# Side-chain replacements in a minibinder against a Nudix hydrolase domain-containing protein

The target was a Nudix hydrolase domain-containing protein from the Microgenomates group.

Target sequence: MINCTFENGHKASLKHVVVDAIVINGDKILLIKRAPHLSNGGKWAIPGGFLDRDETCERAVLRELKEETGLSGKIVELFKIIDNPKRKNEDRQNVTFVYHIKASGKIKIDPKEISGAKWFDANNLPKQEDFAFDHFEIIESFLTSHA

Starting binder sequence: GLNFSREFLEFLLGWAKQFLDMVERGIDTEEYMKSPNVEIAEETFESEEELRFFLKIIKSGDAEVLKEIIRELEEEIRKQ

Predicted starting complex, target first:
Amino acid sequence: MINCTFENGHKASLKHVVVDAIVINGDKILLIKRAPHLSNGGKWAIPGGFLDRDETCERAVLRELKEETGLSGKIVELFKIIDNPKRKNEDRQNVTFVYHIKASGKIKIDPKEISGAKWFDANNLPKQEDFAFDHFEIIESFLTSHA
Amino acid sequence: GLNFSREFLEFLLGWAKQFLDMVERGIDTEEYMKSPNVEIAEETFESEEELRFFLKIIKSGDAEVLKEIIRELEEEIRKQ
């Protein structure tokens, strides 16, 4: 939640805007392991981050992927927008744009953001309890839609 | 003393605690960092001292060394 005051004195409580990447190469999905000092540290997640000023959601998700993993991505589609204020594993309210991405390059991790990255077979994912937030559910929704 | 920001100290502490837990469980932490053959973006560190300290943590396979590092980091955070 972002508490703000506009120039005319009006106050608002705003949702964060988040972009997340479902990165698919063949039948493998990229997961990152969150750096241990972060919220949900040590758990698996899909790459992502906040939408910054002066960029689109598509540029943001490709930027976050590159920053965290060194990979270059191409947008396949916008898979889902999640704006439910009652997402239970969420530490703040977000509007989340989930993109399906193909990626290329060699993984080079930023240890301030992630402690590992790995391509998993869609049929051999980590256990749900080892995922950050609701990312397991997001991935399962994607895999069901793209069966 | 360590001349690191509070944010960087907390980053190091998180990694040190995670590695201590792994070592106490019998996990080979050096092998963990090589799998799945990923490279660390060393250019993201602001100084050679920061990188050297981080590398000391991830190359340590010794619980007593990690415990001393954790104690040192907690002391430095407390001084902030």
């Amino acid at each position: 939640m972002i508490n703000c005051t506009f120039e005319n004195g009006h106050k608002a409580s705003l949702k964060h805007v988040v972009v997340d990447a479902i990165v698919i190469n063949g039948d493998k999905i990229l997961l990152i392991k969150r750096a241990p000092h972060l919220s949900n540290g040590g758990k698996w997640a899909i790459p992502g981050g906040f939408l910054d000023r002066d960029e689109t959601c598509e540029r943001a998700v490709l930027r976050e992927l590159k920053e965290e993993t060194g990979l270059s991505g191409k947008i396949v589609e916008l898979f889902k927008i999640i704006d439910n204020p009652k997402r239970k594993n969420e530490d703040r309210q977000n509007v989340t744009f989930v993109y399906h991405i193909k990626a290329s390059g060699k993984i080079k991790i930023d240890p301030k953001e992630i402690s590992g990255a790995k391509w998993f077979d869609a049929n051999n994912l980590p256990k749900q309890e080892d995922f950050a937030f609701d990312h397991f559910e997001i991935i399962e929704s994607f895999l069901t839609s793209h069966a | 003393g360590l001349n690191f920001s509070r944010e960087f100290l907390e980053f190091l502490l998180g990694w040190a605690k995670q590695f201590l837990d792994m070592v106490e469980r019998g996990i080979d932490t050096e092998e963990y960092m090589k799998s799945p053959n990923v490279e660390i973006a060393e250019e993201t560190f602001e100084s050679e001292e920061e990188l050297r300290f981080f590398l000391k943590i991830i190359k340590s396979g010794d619980a007593e060394v990690l415990k001393e590092i954790i104690r040192e980091l907690e002391e430095e955070i407390r001084k902030q």

All structures and binding changes described here were predicted by computer, and none was measured.

## Round 1: F11Y

Versus the incumbent, here the starting design, F11Y was predicted to bind worse. Binder F11, on the first helix, had rested against target H37, P111 and K112, whereas the variant could not be placed reliably. Tyrosine adds only a hydroxyl, which may have lacked room or a polar partner.

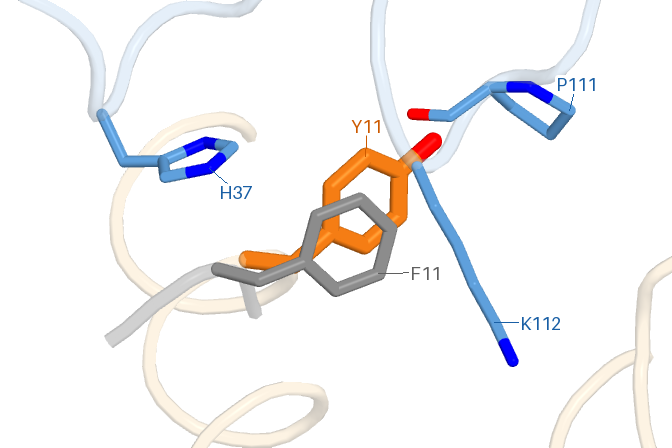
F11Y beside target H37, P111 and K112, with the old side chain gray, the new one orange and target residues blue. Throughout, dashed lines are the polar contacts of just the one model drawn; some don't hold up in repeat predictions, and the text doesn't count them.

## Round 2: E43K

The charge reversal E43K in the binder weakened predicted binding. E43, a loop residue, had formed a salt bridge with target K108. Lysine would bring like charges together, a plausible cause of the loss, although the variant's position remained uncertain.

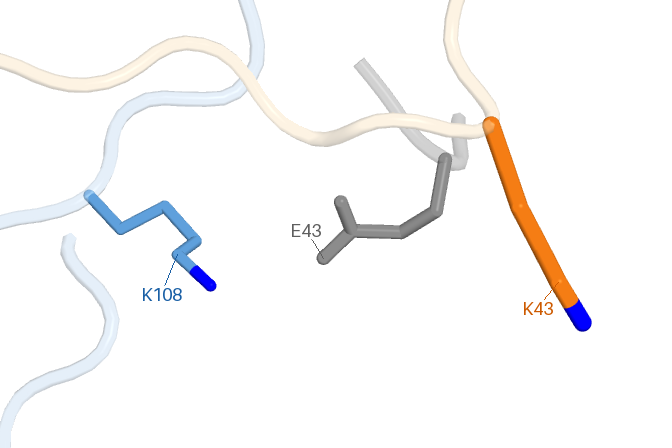
E43K and target K108.

## Round 3: F11E and Q18I

The binder bearing F11E and Q18I was expected to engage the target less tightly than the incumbent. Glutamate put a charge where the F11 ring had met target P111, while isoleucine replaced a first-helix glutamine lying against target P36. No dependable complex emerged, and either replacement could have been responsible.

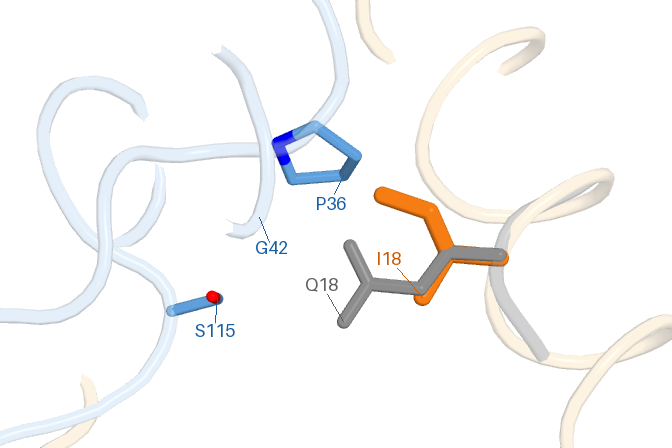
Q18I, with the variant laid onto the earlier design's pose, near target P36, G42 and S115.

## Round 4: E43Q

The model suggested that E43Q left affinity lower than before, with the binding geometry unresolved. Glutamine keeps roughly the shape of glutamate but cannot form its salt bridge to target K108. Since both neutralization and reversal were unfavorable, the negative charge itself probably mattered.

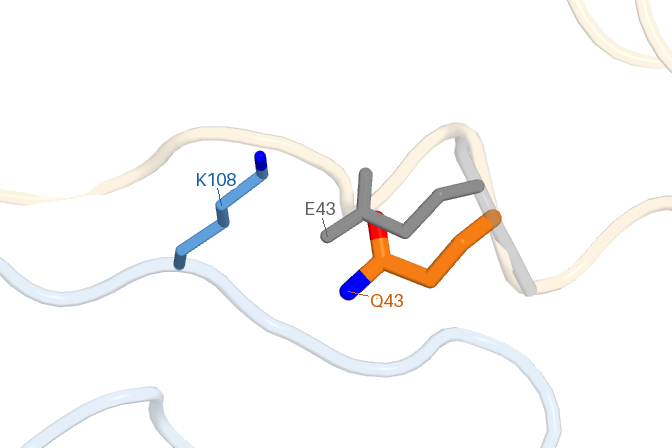
E43Q next to target K108.

## Round 5: F11M, Y32N and I40W

In terms of predicted binding, F11M, Y32N and I40W made the binder inferior to the incumbent. Methionine removed the ring at position 11, and asparagine shortened a second-helix residue that had hydrogen-bonded to target K33. Tryptophan enlarged a strand residue fitted against target I109 and P111. Without a trustworthy pose, these effects could not be separated.

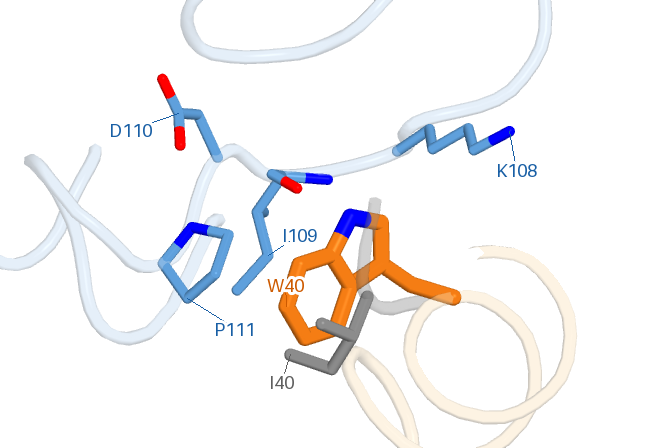
I40W among target K108, I109, D110 and P111.

## Round 6: T44S

Predicted binding by the T44S variant surpassed that of the incumbent, and the replacement was carried forward. In the binder's loop, T44 had touched target D110 and made a backbone hydrogen bond to K112. Serine kept the bond but lost the D110 contact, so the contacts did not explain the gain. Shedding a methyl group may have let the loop settle more easily.

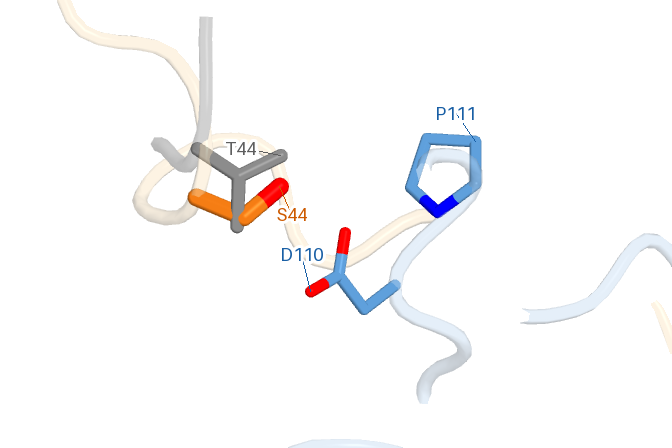
T44S beside target D110 and P111.

## Round 7: Q18A, V38L and I40T

Versus the new incumbent, the combination of Q18A, V38L and I40T was predicted to bind far worse, and its placement was unreliable. Binder V38 had only grazed target I109 and S115, and leucine added bulk there. Alanine and threonine reduced the nonpolar surface available to target P36 and to I109 and P111, respectively, which may have contributed.

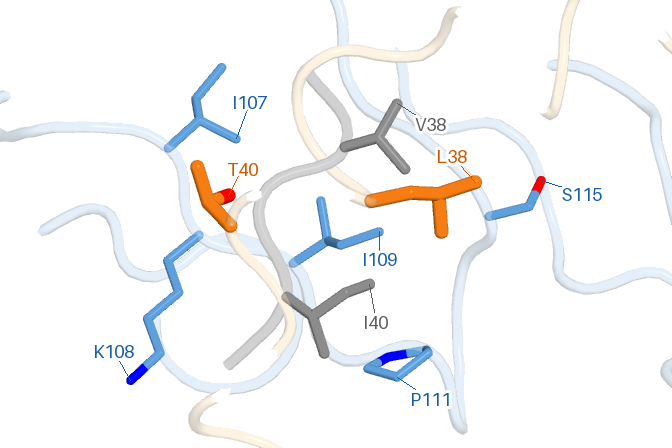
I40T and V38L with target I107, K108, I109, P111 and S115.

## Round 8: W15I, Q18L and F45V

The triple replacement W15I, Q18L and F45V greatly weakened predicted binding, leaving no credible pose. Binder W15, on the first helix, had covered target P36, P111 and S115 and hydrogen-bonded to the P111 backbone, which an isoleucine side chain cannot do. Loop residue F45 had also lain against P111. Prolines stack well on aromatic rings, so losing both was probably costly, although leucine beside target P36 may have played a part.

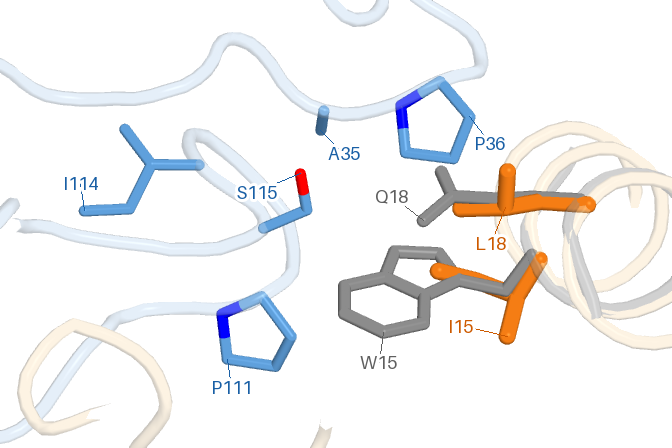
W15I and Q18L, with the variant laid onto the earlier design's pose, near target A35, P36, P111, I114 and S115.

## Round 9: G14S

The binder bearing G14S was expected to engage the target less tightly than the incumbent. G14, on the first helix, had been just within reach of target P36 and H37. A hydroxyl may have been poorly accommodated there, but the modelled complex was too uncertain to show this.

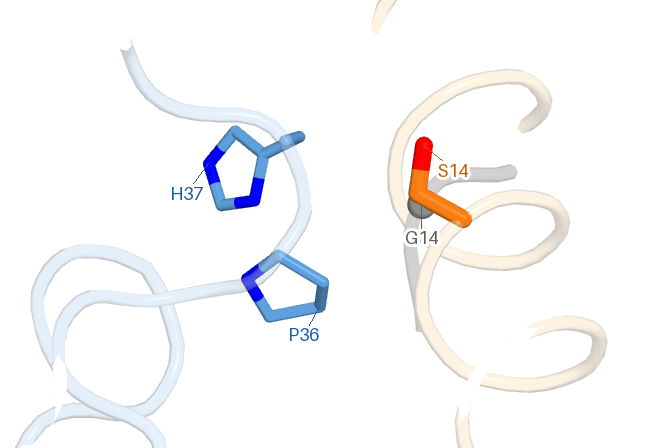
G14S facing target P36 and H37.

## Round 10: F8D, F11Y and Q18N

The model suggested that F8D, F11Y and Q18N left affinity far lower than before, with no well-defined binding mode. Aspartate replaced a first-helix ring that had leaned on target K112, and asparagine shortened the side chain reaching target P36. F11Y had already been unfavorable alone, and the other replacements may have compounded its effect.

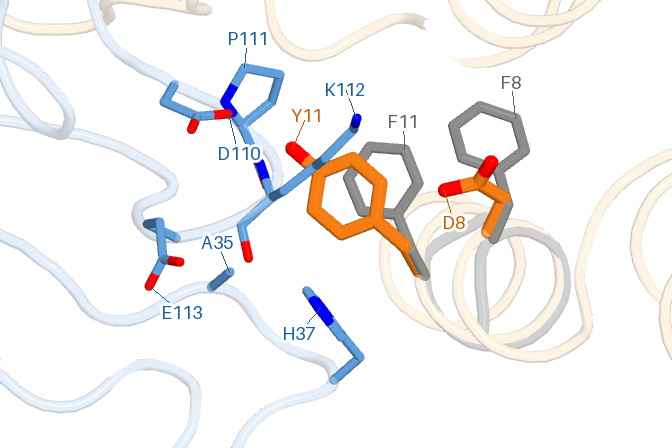
F11Y and F8D, with the variant laid onto the earlier design's pose, near target A35, H37, D110, P111, K112 and E113.

## Round 11: F45Y and E46D

In terms of predicted binding, F45Y and E46D made the binder much inferior to the incumbent. In the binder's loop, F45 had met target P111, while E46 had only brushed K112. A hydroxyl buried near the proline could have been disruptive, but so could the shorter acid, and the variant's pose was too doubtful to decide.

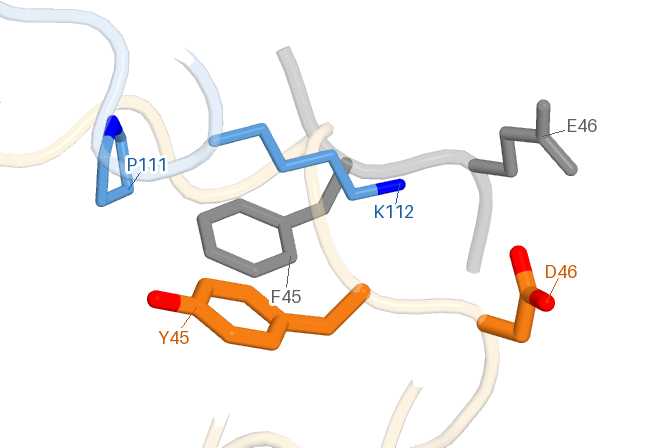
F45Y and E46D beside target P111 and K112.

## Round 12: F11L, G14S and E39H

Predicted binding by the variant with F11L, G14S and E39H trailed that of the incumbent by a wide margin, and no convincing complex was found. Binder strand residue E39 had formed a salt bridge with target K106, lain against K108 and paired its backbone with I109. Histidine removed a charge suited to these lysines, alongside a smaller side chain at position 11 and the already unfavorable serine.

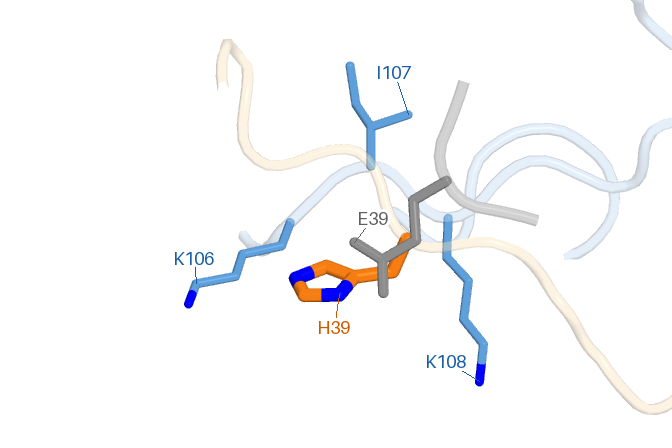
E39H with target K106, I107 and K108.

## Round 13: N37D

Versus the incumbent, N37D was predicted to bind far better, and it was retained. Binder N37, in the loop before the strand, had shared a backbone hydrogen bond with target A117 and touched A117 and K118. Aspartate kept the bond and the K118 contact, while binder S44 gained contact with target D110. Attraction to the lysine was a likely explanation, although no salt bridge appeared.

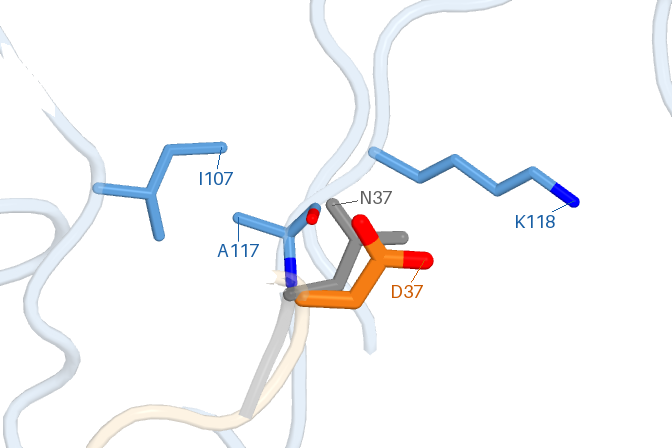
N37D near target I107, A117 and K118.

## Round 14: F11M and Q18E

The paired replacements F11M and Q18E strengthened predicted binding, and both entered the incumbent. M11 met target H37, P111 and K112 as phenylalanine had, and E18 still touched target P36, while binder F8 lost contact with K112. These contacts neither explained the gain nor assigned it to one replacement. They did indicate that a flexible nonpolar chain could stand in for the ring at position 11.

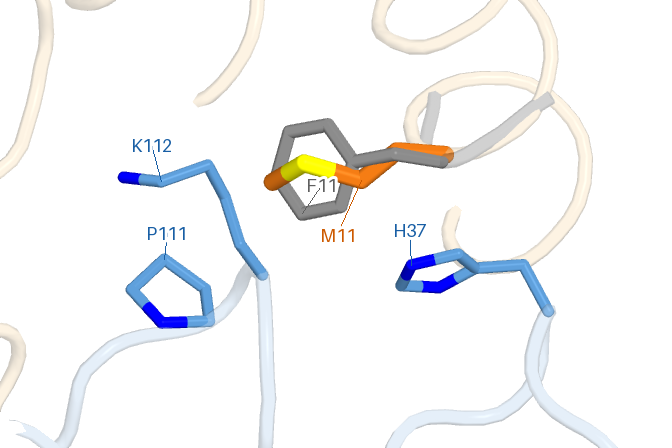
F11M against target H37, P111 and K112.

## Round 15: G14A, E39A and I40L

The binder bearing G14A, E39A and I40L was expected to engage the target much less tightly than the incumbent. A14 made fuller contact with target P36 and H37, L40 still met I109 and P111, and binder V38 gained contact with I109. However, A39 kept only its backbone bond to I109, giving up the K106 salt bridge and the K108 contact. Binder D37 also lost its hold on target A117 and K118. The losses along the strand and loop may have outweighed the added packing.

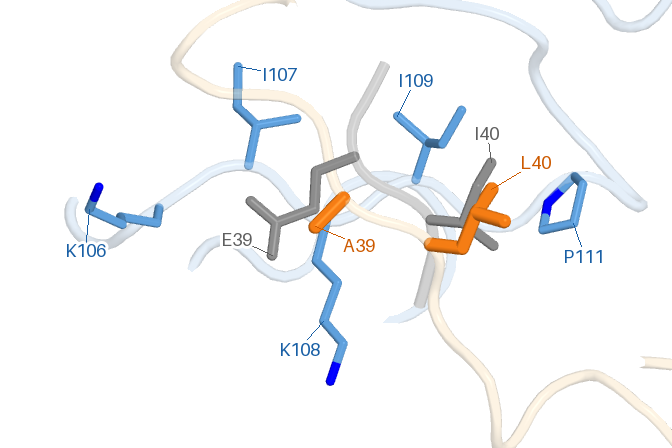
E39A and I40L with target K106, I107, K108, I109 and P111.

## Round 16: W15Y

The model suggested that W15Y left affinity lower than before. Tyrosine preserved the tryptophan's contacts with target P36, P111 and S115 and its bond to the P111 backbone, adding contact with A35 and a bond to the I114 backbone. Yet binder D37 again came away from target A117 and K118, so a richer local fit may have come at the expense of a separate anchor.

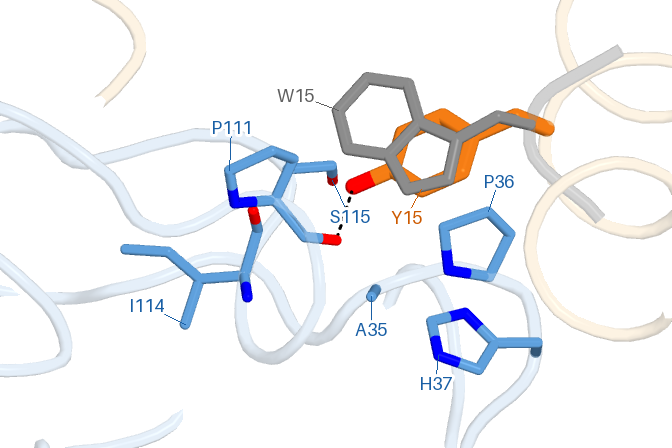
W15Y among target A35, P36, H37, P111, I114 and S115.

## Round 17: E18V and I40L

In terms of predicted binding, E18V and I40L made the binder far inferior to the incumbent. V18 still touched target P36, and L40 still met I109 and P111, so the contacts offered no explanation. Lost charge, valine's weaker preference for helices or leucine's different branching could each have contributed.

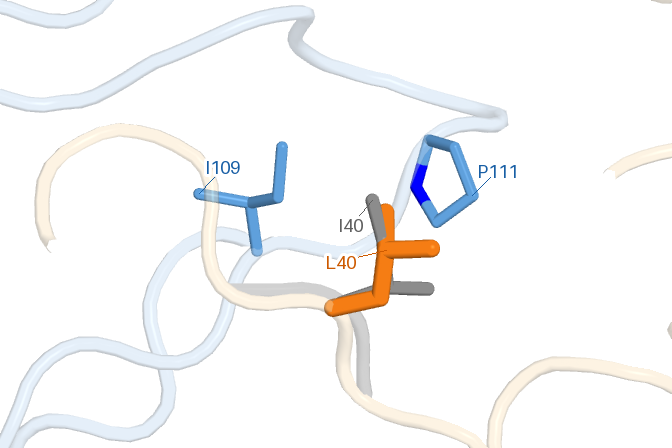
I40L against target I109 and P111.

## Round 18: G14A, W15Y and P36L

Predicted binding by the variant with G14A, W15Y and P36L surpassed that of the incumbent, and all three were kept. A14 settled against target P36 and H37, while Y15 retained the tryptophan's contacts and P111 backbone bond and also reached A35. In the binder's loop, P36 had skimmed target I107, whereas L36 lightly touched W44, S115, G116 and A117.

Binder D37 stayed anchored this time, adding contact with target W119 and a hydrogen bond to its backbone, and binder Y32 regained its bond to target K33. Binder E39 and I40 lost side-chain contact with target K108 and I109, respectively. Removing the proline may have freed the loop to accommodate Y15, but neither P36L nor G14A was tested alone.

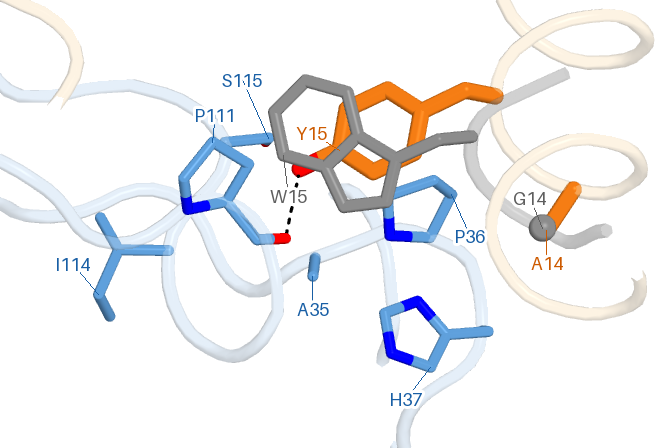
W15Y and G14A with target A35, P36, H37, P111, I114 and S115.

## The resulting design

The round 18 variant was the best overall. It carried F11M, G14A, Y15 in place of W15, Q18E, P36L, N37D and T44S, had a confidently modelled interface and was predicted to bind far better than the starting design.

Final binder sequence: GLNFSREFLEMLLAYAKEFLDMVERGIDTEEYMKSLDVEIAEESFESEEELRFFLKIIKSGDAEVLKEIIRELEEEIRKQ

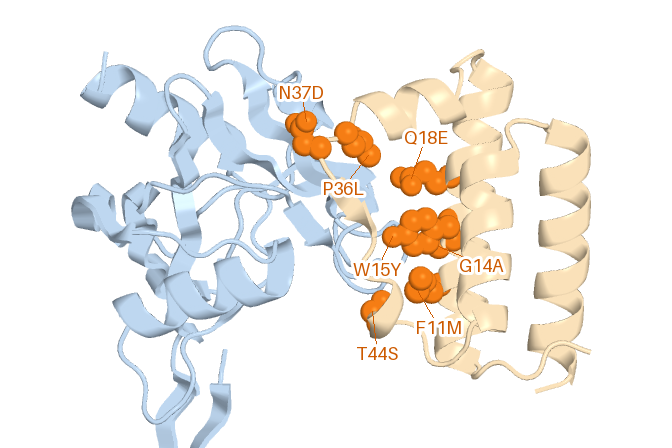
The whole final complex, with the target pale blue, the binder pale orange and side chains that differ from the start as orange spheres.

## What the target wants from a binder

The predictions favored a largely nonpolar cover over target P36, H37 and P111, supplied by binder M11, A14, Y15, I40 and F45, together with F54 from the third helix. Position 11 accepted phenylalanine or methionine, and position 14 glycine or, in combination, alanine. Position 15 appeared to need an aromatic side chain able to hydrogen-bond to the P111 backbone, with tyrosine favored only alongside G14A and P36L. Binder E18 bordered this patch, and Y32 supplied a hydrogen bond to target K33.

The predictions also favored backbone bonding from binder positions 37, 39, 41 and 44 to target A117, I107, I109 and K112, with serine preferred over threonine at 44. Acidic side chains suited the neighboring target lysines, most clearly D37 by K118 and E43 by K108, and probably E39 by K106.

The changes to avoid, on these predictions, were removal of those charges, tyrosine at 11, serine at 14 and replacements that dislodged D37. Every variant altering I40 or F45 also fared worse, although neither position was changed in isolation.